Designing a helical minibinder against ComFB

A glutamate sits on a helix of the late competence protein ComFB, with an arginine nearby and a strip of greasy side chains alongside. This is the site that our 69-residue binder faces with two helices.

Target: MVTLKNYMEEVVFNLIDSVLNDIDMCKCELCIKDIAALALNSLPPKYIVSEKGELYSKVNSLRSQFEVDVISAITKAAVLVKKTPRHK

Starting binder: QSELEVYKLLKKVLRKRMIRKARRFRKELRNSKGDIEKIIKEFFEYMKSYMEAFRKLNRKIAEEKKKQQ

The predicted pose of the binder on its target:
């Protein structure tokens, strides 16, 4: 099976819970998805064509390369969402 | 002003992650039966990127404080 995915999505979702654990704010599903959307829109997309079995190594390589950038994007997004949350 | 808040929070997030990674590294070395050289190399590369981020953030914080005088 050959897939085409934006692997930045995998990196963001792999990191978001641990990053937000260090930030005092609402962590409901809507807030997390708003943060993820803002972070992803500020990050370069990394569309990769991969074969089955390559997914894990490709995600780990991308994470190693962009970890600090992704943490920065999540943190900036969290500050924005904290100021104007869409939940009640 | 909100940029300063973001930079300070990001430093806190990165510092906490560095501390946790260092703690896991010590534990990994103590308990490892595997490739110790790889574990050490990956830890130093990990820390190198975080230290560079700290240097950039410190510079940005200093610049932002100057603008707000």
């Amino acid at each position: 099976m050959v897939t085409l995915k934006n692997y930045m999505e995998e990196v963001v979702f792999n990191l978001i819970d641990s990053v937000l654990n260090d930030i005092d704010m609402c962590k409901c599903e809507l807030c997390i998805k708003d943060i993820a959307a803002l972070a992803l829109n500020s990050l370069p997309p990394k569309y990769i064509v991969s074969e089955k079995g390559e997914l894990y190594s490709k995600v780990n390589s991308l994470r190693s390369q962009f970890e600090v950038d992704v943490i920065s994007a999540i943190t900036k997004a969290a500050v924005l969402v904290k100021k104007t949350p869409r939940h009640k | 002003q909100s940029e300063l808040e973001v930079y300070k929070l990001l430093k806190k997030v990165l510092r906490k992650r560095m501390i946790r990674k260092a703690r896991r590294f010590r534990k990994e070395l103590r308990n490892s039966k595997g490739d110790i050289e790889k574990i050490i190399k990956e830890f130093f590369e990990y820390m190198k990127s975080y230290m560079e981020a700290f240097r950039k953030l410190n510079r940005k914080i200093a610049e932002e404080k100057k603008k707000q005088q």

Structures and outcomes here are all computed, with a model rather than an experiment judging each mutant. At the start, the binder's Arg17, Tyr46 and Tyr50 all meet that glutamate, target Glu67. Below, residues belong to the binder unless marked as the target's.

1. With tyrosine in place of Arg17, phenylalanine in place of Tyr46 and tyrosine in place of Leu57, is binding stronger or weaker? Prediction: stronger. Arg17 paired with target Glu67 but sat near the like charge of target Arg63. Tyr17 plausibly relieves that repulsion, hydrogen-bonding to target Glu67 and covering target Leu15 and Ile71, while Lys21 takes over the salt bridge. Phe46 gives up a hydrogen bond but reaches target Val68, and Tyr57 bonds to target Ser72. The three edits share the credit and form the new running best.

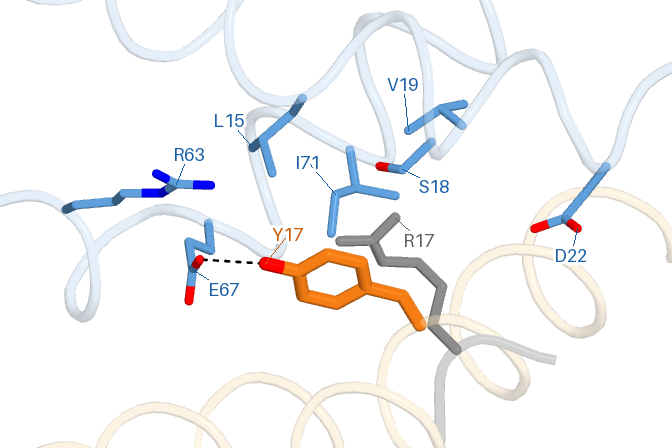
Tyrosine in place of Arg17 near target Leu15, Arg63, Glu67 and Ile71, with the old side chain gray, the new one orange and target residues blue. In every panel, a dashed line is a polar contact in that particular model; a bond that most other predictions lack is treated as absent in the text.

2. How does a mutant with valine in place of Leu14, arginine in place of Lys21 and leucine in place of Glu45 fare against the running best? Prediction: worse. The shorter Val14 keeps target Val68 but misses Ile71, and Arg21 forms no salt bridge to target Glu67. Leu45's new contact with target Ser64 apparently cannot compensate.

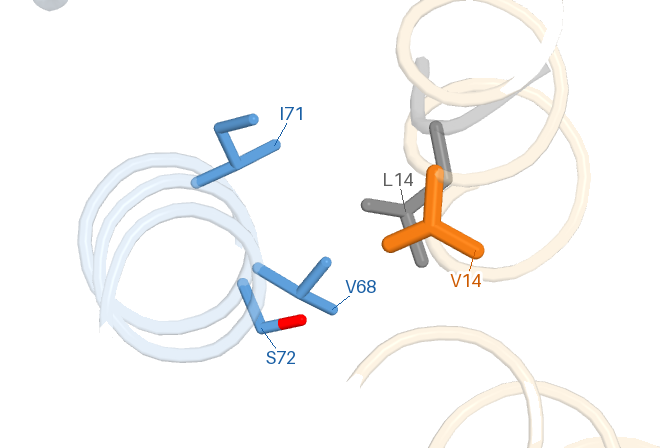
Valine in place of Leu14, beside target Val68, Ile71 and Ser72.

3. Suppose we put glutamate in place of Lys12, alanine in place of Glu42 and tryptophan in place of Tyr50: what happens to binding? Prediction: it probably weakens sharply. The old residues only graze the target, and the new ones make no lasting contact. The binder shifts, and Phe46 leaves target Glu67. Lightly touching residues may help set the pose.

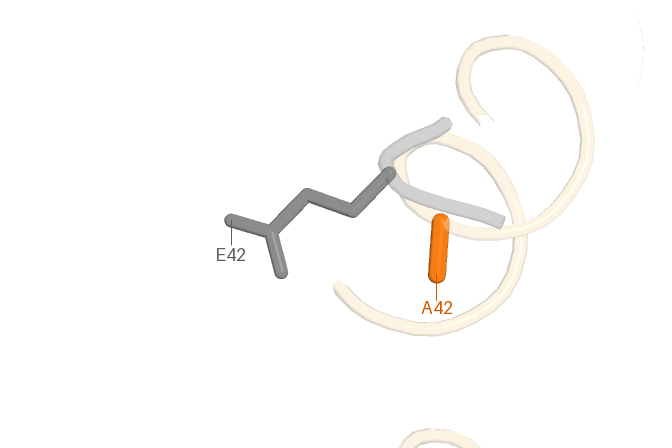
Alanine in place of Glu42, with the earlier binder overlaid on the new pose and no target residue near enough to draw.

4. Is the binder stronger or weaker with tyrosine in place of Leu14, tyrosine in place of Arg20 and aspartate in place of Glu45? Prediction: much weaker. The model cannot place it reliably, so we have no new contacts to read. Crowding at target Val68 and Ile71, or losing Arg20's salt bridge to target Asp22, could be responsible.

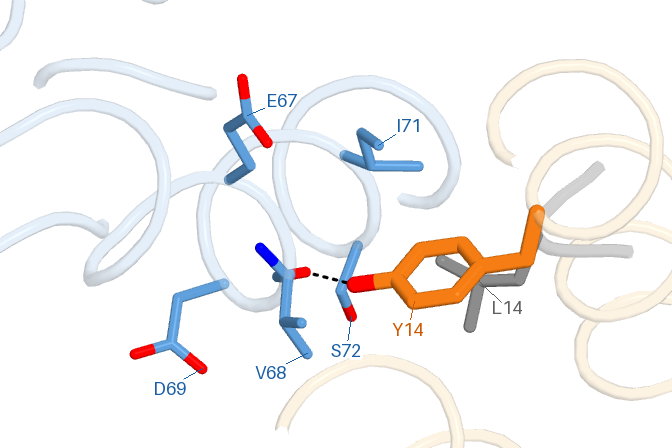
Tyrosine in place of Leu14, near target Val68 and Ile71.

5. How does the binder fare with methionine in place of Leu9, glutamine in place of Leu10 and methionine in place of Tyr17? Prediction: about equally. Met9 keeps target Ile23 and Thr75 and adds Val79. Gln10 trades contact with target Lys76 for a hydrogen bond to the backbone of target Ser72. Met17 leaves target Glu67 but still covers Ile71. Gains and losses may cancel, and the running best stands.

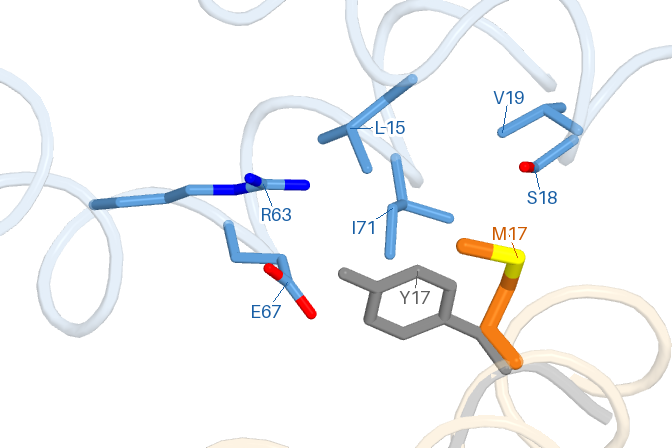
Methionine in place of Tyr17, near target Ser18, Glu67 and Ile71.

6. What would glutamate in place of Leu9, methionine in place of Tyr17 and leucine in place of Phe46 do to binding? Prediction: weaken it greatly. Met17 also appears in the previous mutant, so suspicion falls on its companions. Glu9 loses target Ile23 and brings a charge to a greasy patch, while Leu46 no longer reaches target Val68.

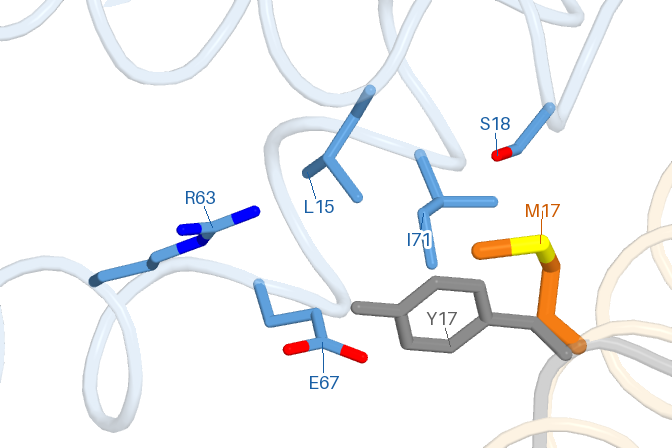
Methionine in place of Tyr17, with target Leu15, Ser18 and Ile71 nearby.

7. Is a mutant with histidine in place of Leu10, phenylalanine in place of Glu42 and glutamine in place of Tyr50 stronger or weaker? Prediction: far weaker. No dependable pose emerges. A rigid ring may fit poorly where Leu10 lies against target Ser72, Thr75 and Lys76, but any of the edits could be at fault.

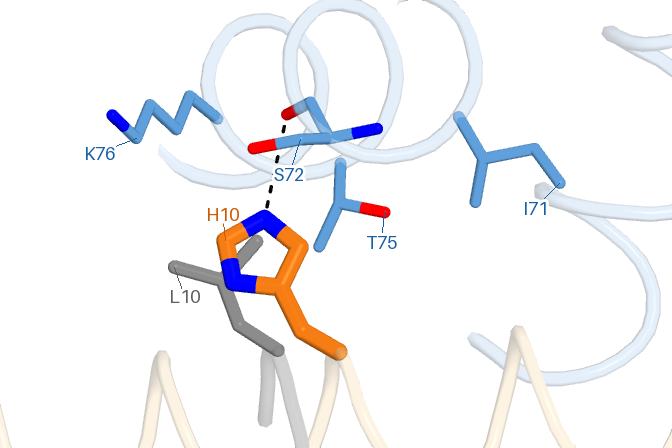
Histidine in place of Leu10, beside target Ser72, Thr75 and Lys76.

8. How does the binder fare with valine in place of Leu10, methionine in place of Arg20 and leucine in place of Glu45? Prediction: worse. Val10 keeps leucine's partners, but neither Met20 nor Leu45 holds on to the target. The lost salt bridge from Arg20 to target Asp22 is a plausible cost, even though Lys16 now pairs with that aspartate.

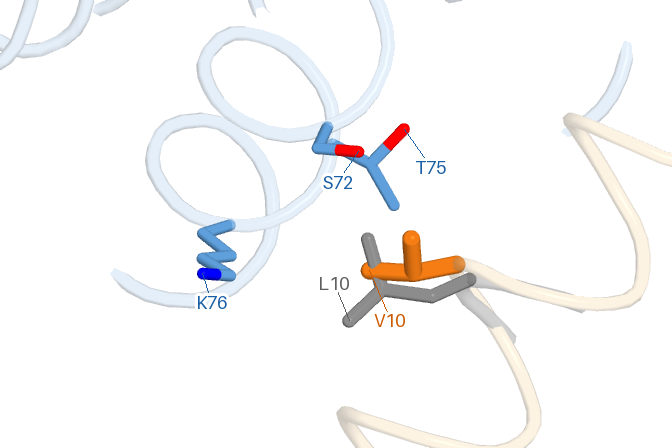
Valine in place of Leu10, facing target Ser72, Thr75 and Lys76.

9. Suppose we introduce phenylalanine in place of Leu9, glutamine in place of Leu10 and tyrosine in place of Leu14: what follows? Prediction: binding likely drops steeply. Phe9 and Gln10 make the same contacts as their counterparts in mutant 5, and Tyr14 retains target Val68 and Ile71, though Phe46 loses target Val68. Contacts alone hardly explain the drop, but the added rings may be too bulky.

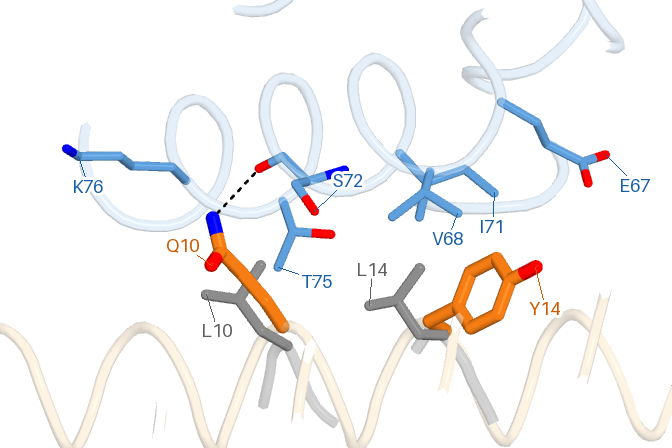
Glutamine in place of Leu10 and tyrosine in place of Leu14, along target Val68, Ile71, Ser72 and Thr75.

10. Stronger or weaker, with phenylalanine in place of Leu10, alanine in place of Glu42 and leucine in place of Ala53? Prediction: much weaker. Leu53 settles against target Val68, but Phe10 loses target Ser72, Ala42 loses its light touch on the target, and Leu14 slips off target Ile71. Larger side chains may be disturbing a close fit.

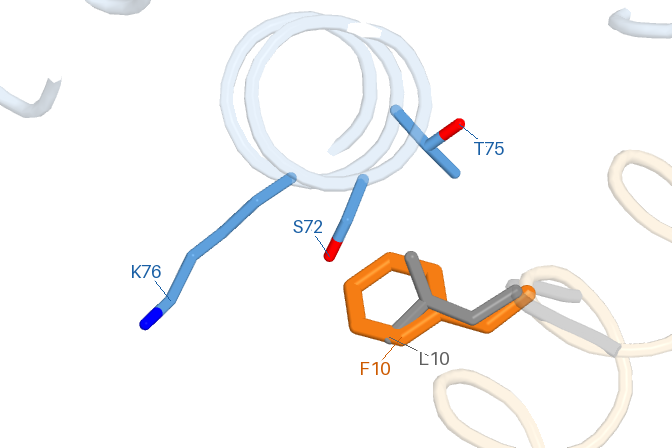
Phenylalanine in place of Leu10, near target Ser72, Thr75 and Lys76.

11. How does a mutant with isoleucine in place of Val13, glutamate in place of Lys38 and histidine in place of Glu45 compare? Prediction: it fares worse. Ile13 extends beyond target Ile23 to Val19, Asp22 and Thr75, while the other edits change little contact. Yet Tyr17 leaves target Glu67 and Arg20 loses its salt bridge. Extra packing in one place may cost polar pairings in another.

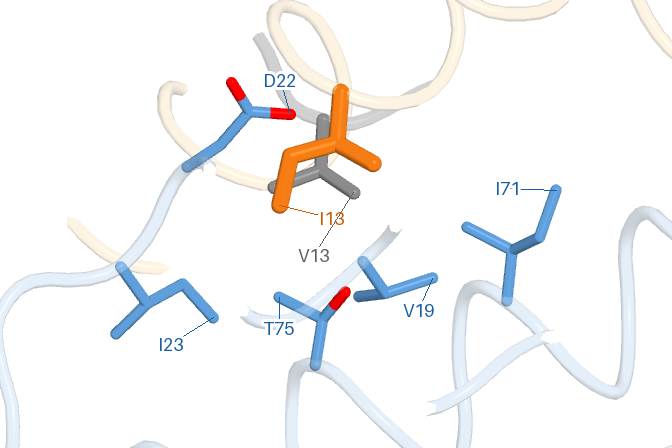
Isoleucine in place of Val13, among target Val19, Asp22, Ile23 and Thr75.

12. What happens with alanine in place of Lys12, phenylalanine in place of Tyr17 and arginine in place of Lys21? Prediction: binding probably weakens. Ala12 no longer brushes target Asp22. Phe17 still covers target Leu15 and Ile71 but has no hydroxyl for target Glu67, and Arg21 again fails to form lysine's salt bridge. Since mutant 5 holds level without that hydroxyl, its absence is unlikely to be the whole story.

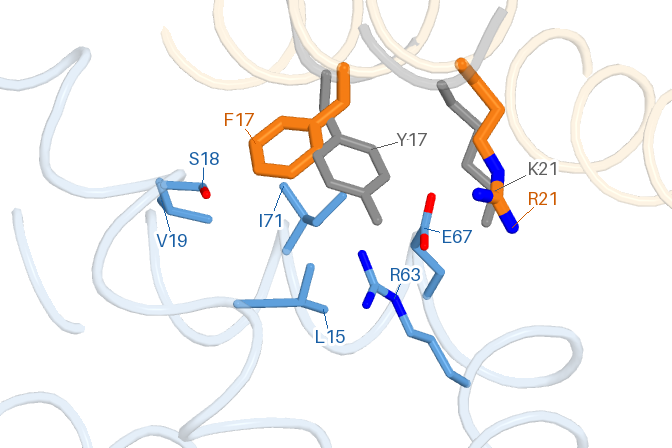
Phenylalanine in place of Tyr17 and arginine in place of Lys21, near target Leu15, Glu67 and Ile71.

13. Is binding stronger or weaker with tyrosine in place of Ser2, threonine in place of Tyr17 and tyrosine in place of Glu45? Prediction: far weaker. Tyr2 gains target Val79, but Tyr45 finds no partner and Thr17 retains only target Ile71. Leu14, Phe46 and Ser49 all lose target Val68. Threonine may be too short to fill the space at position 17.

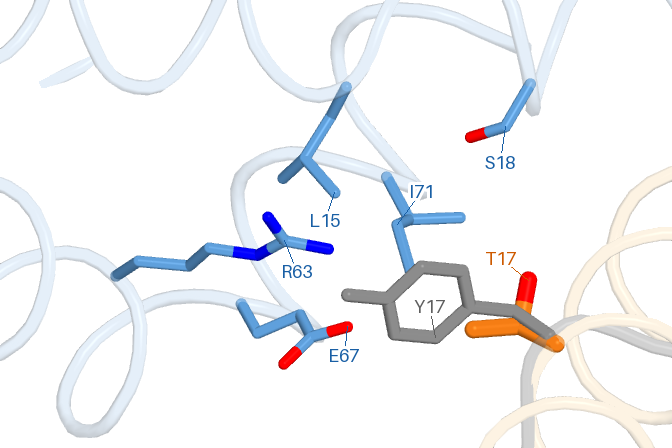
Threonine in place of Tyr17, near target Leu15, Glu67 and Ile71.

14. How does the binder fare with arginine in place of Phe46, tyrosine in place of Ala53 and glutamate in place of Tyr57? Prediction: much worse. The model finds no trustworthy arrangement. The edits put charge and bulk where Phe46 and Ala53 faced the nonpolar target Val68, and remove the tyrosine that bonded to target Ser72. Any of these could matter.

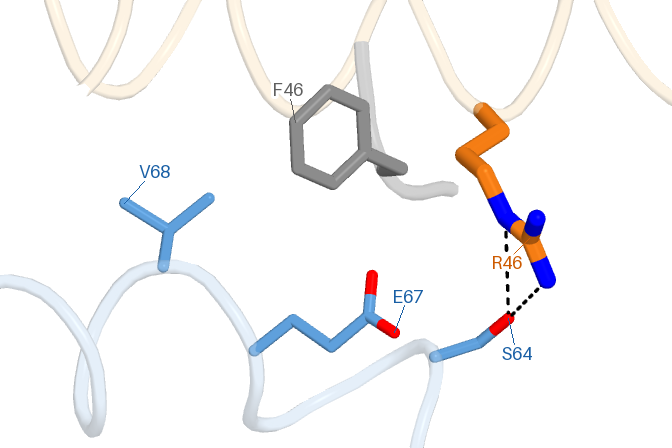
Arginine in place of Phe46, near target Ser64, Glu67 and Val68.

15. Suppose we put serine in place of Val6, phenylalanine in place of Leu10 and histidine in place of Lys12: what becomes of binding? Prediction: it likely weakens. Ser6 and His12 only skim the target, as their predecessors did. Phe10 keeps target Thr75 but loses Ser72 and Lys76, again suggesting that a ring fits this spot poorly.

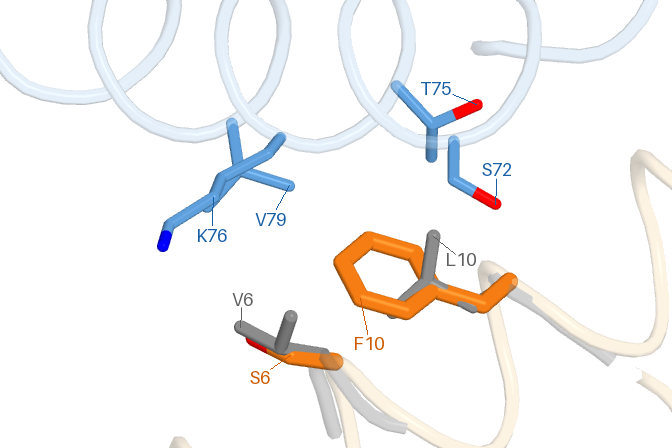
Phenylalanine in place of Leu10 and serine in place of Val6, near target Thr75, Lys76 and Val79.

16. Stronger or weaker, with leucine in place of Val6, arginine in place of Lys16 and aspartate in place of Glu45? Prediction: stronger. Where valine only grazed target Val79, the longer Leu6 rests against it and target Lys76. Arg16 adds a salt bridge to lysine's contact with target Asp22, while Asp45 stays peripheral. Extra reach and charge pairing plausibly help, though no edit is tested alone. This becomes the running best.

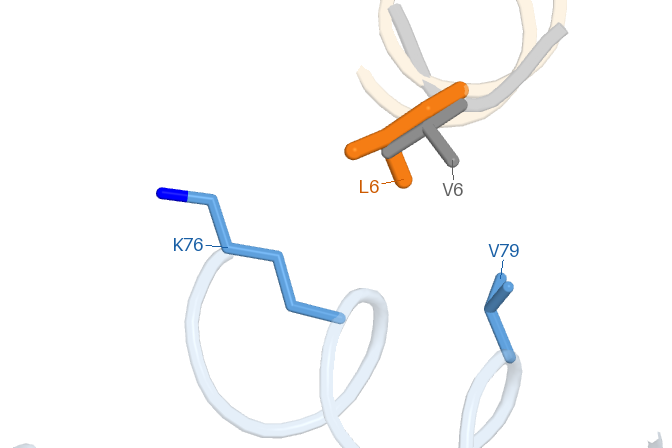
Leucine in place of Val6, beside target Lys76 and Val79.

17. How does the binder fare with valine in place of Ser49, phenylalanine in place of Tyr50 and glutamate in place of Lys65? Prediction: much worse. Val49 and Phe50 meet target Val68 much as before, and position 65 stays clear of the target. Elsewhere, Leu10 loses target Lys76, Phe46 loses target Glu67, and a backbone hydrogen bond between Glu42 and target Ser64 disappears. Why such modest edits cost so much is unclear.

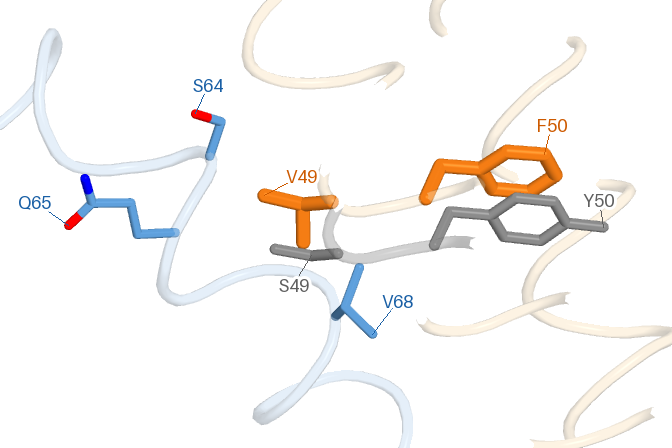
Valine in place of Ser49 and phenylalanine in place of Tyr50, near target Ser64, Gln65 and Val68.

The best design overall is mutant 16, which also carries the edits of mutant 1. It has a confidently modelled interface and is predicted to bind better than the starting design.

Final binder: QSELELYKLLKKVLRRYMIRKARRFRKELRNSKGDIEKIIKEFFDFMKSYMEAFRKYNRKIAEEKKKQQ

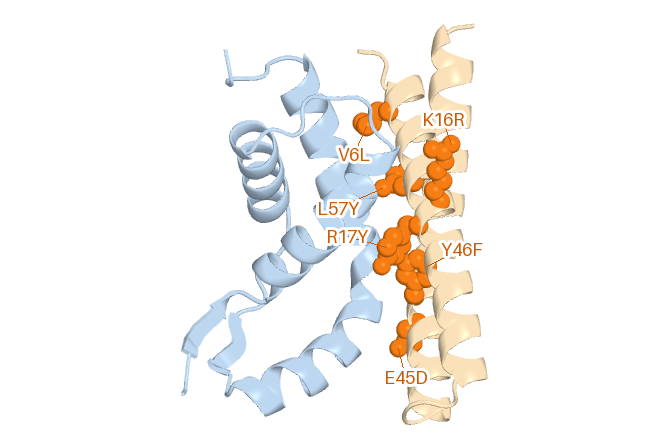
The final complex, with the target pale blue, the binder pale orange and side chains that differ from the start as orange spheres.

So what does this target want? The predictions favor medium-sized aliphatic side chains along the first helix: Leu6, Leu9, Leu10, Val13 and Leu14, covering target Val19, Ile23, Val68, Ile71, Thr75 and Val79. They favor Arg16 and Arg20 opposite target Asp22, and Tyr17 with Lys21 at target Glu67. On the second helix, they favor Phe46 and a small Ser49 against target Val68, with Tyr57 bonding to target Ser72.

The predictions disfavor rings at positions 9, 10 and 14, charge at 9 or 46, a short side chain at 17 and bulk at 53. Every mutant that replaces Glu42 or Tyr50 is also predicted to be much weaker. Because edits always come in groups, these are patterns rather than verdicts on single residues.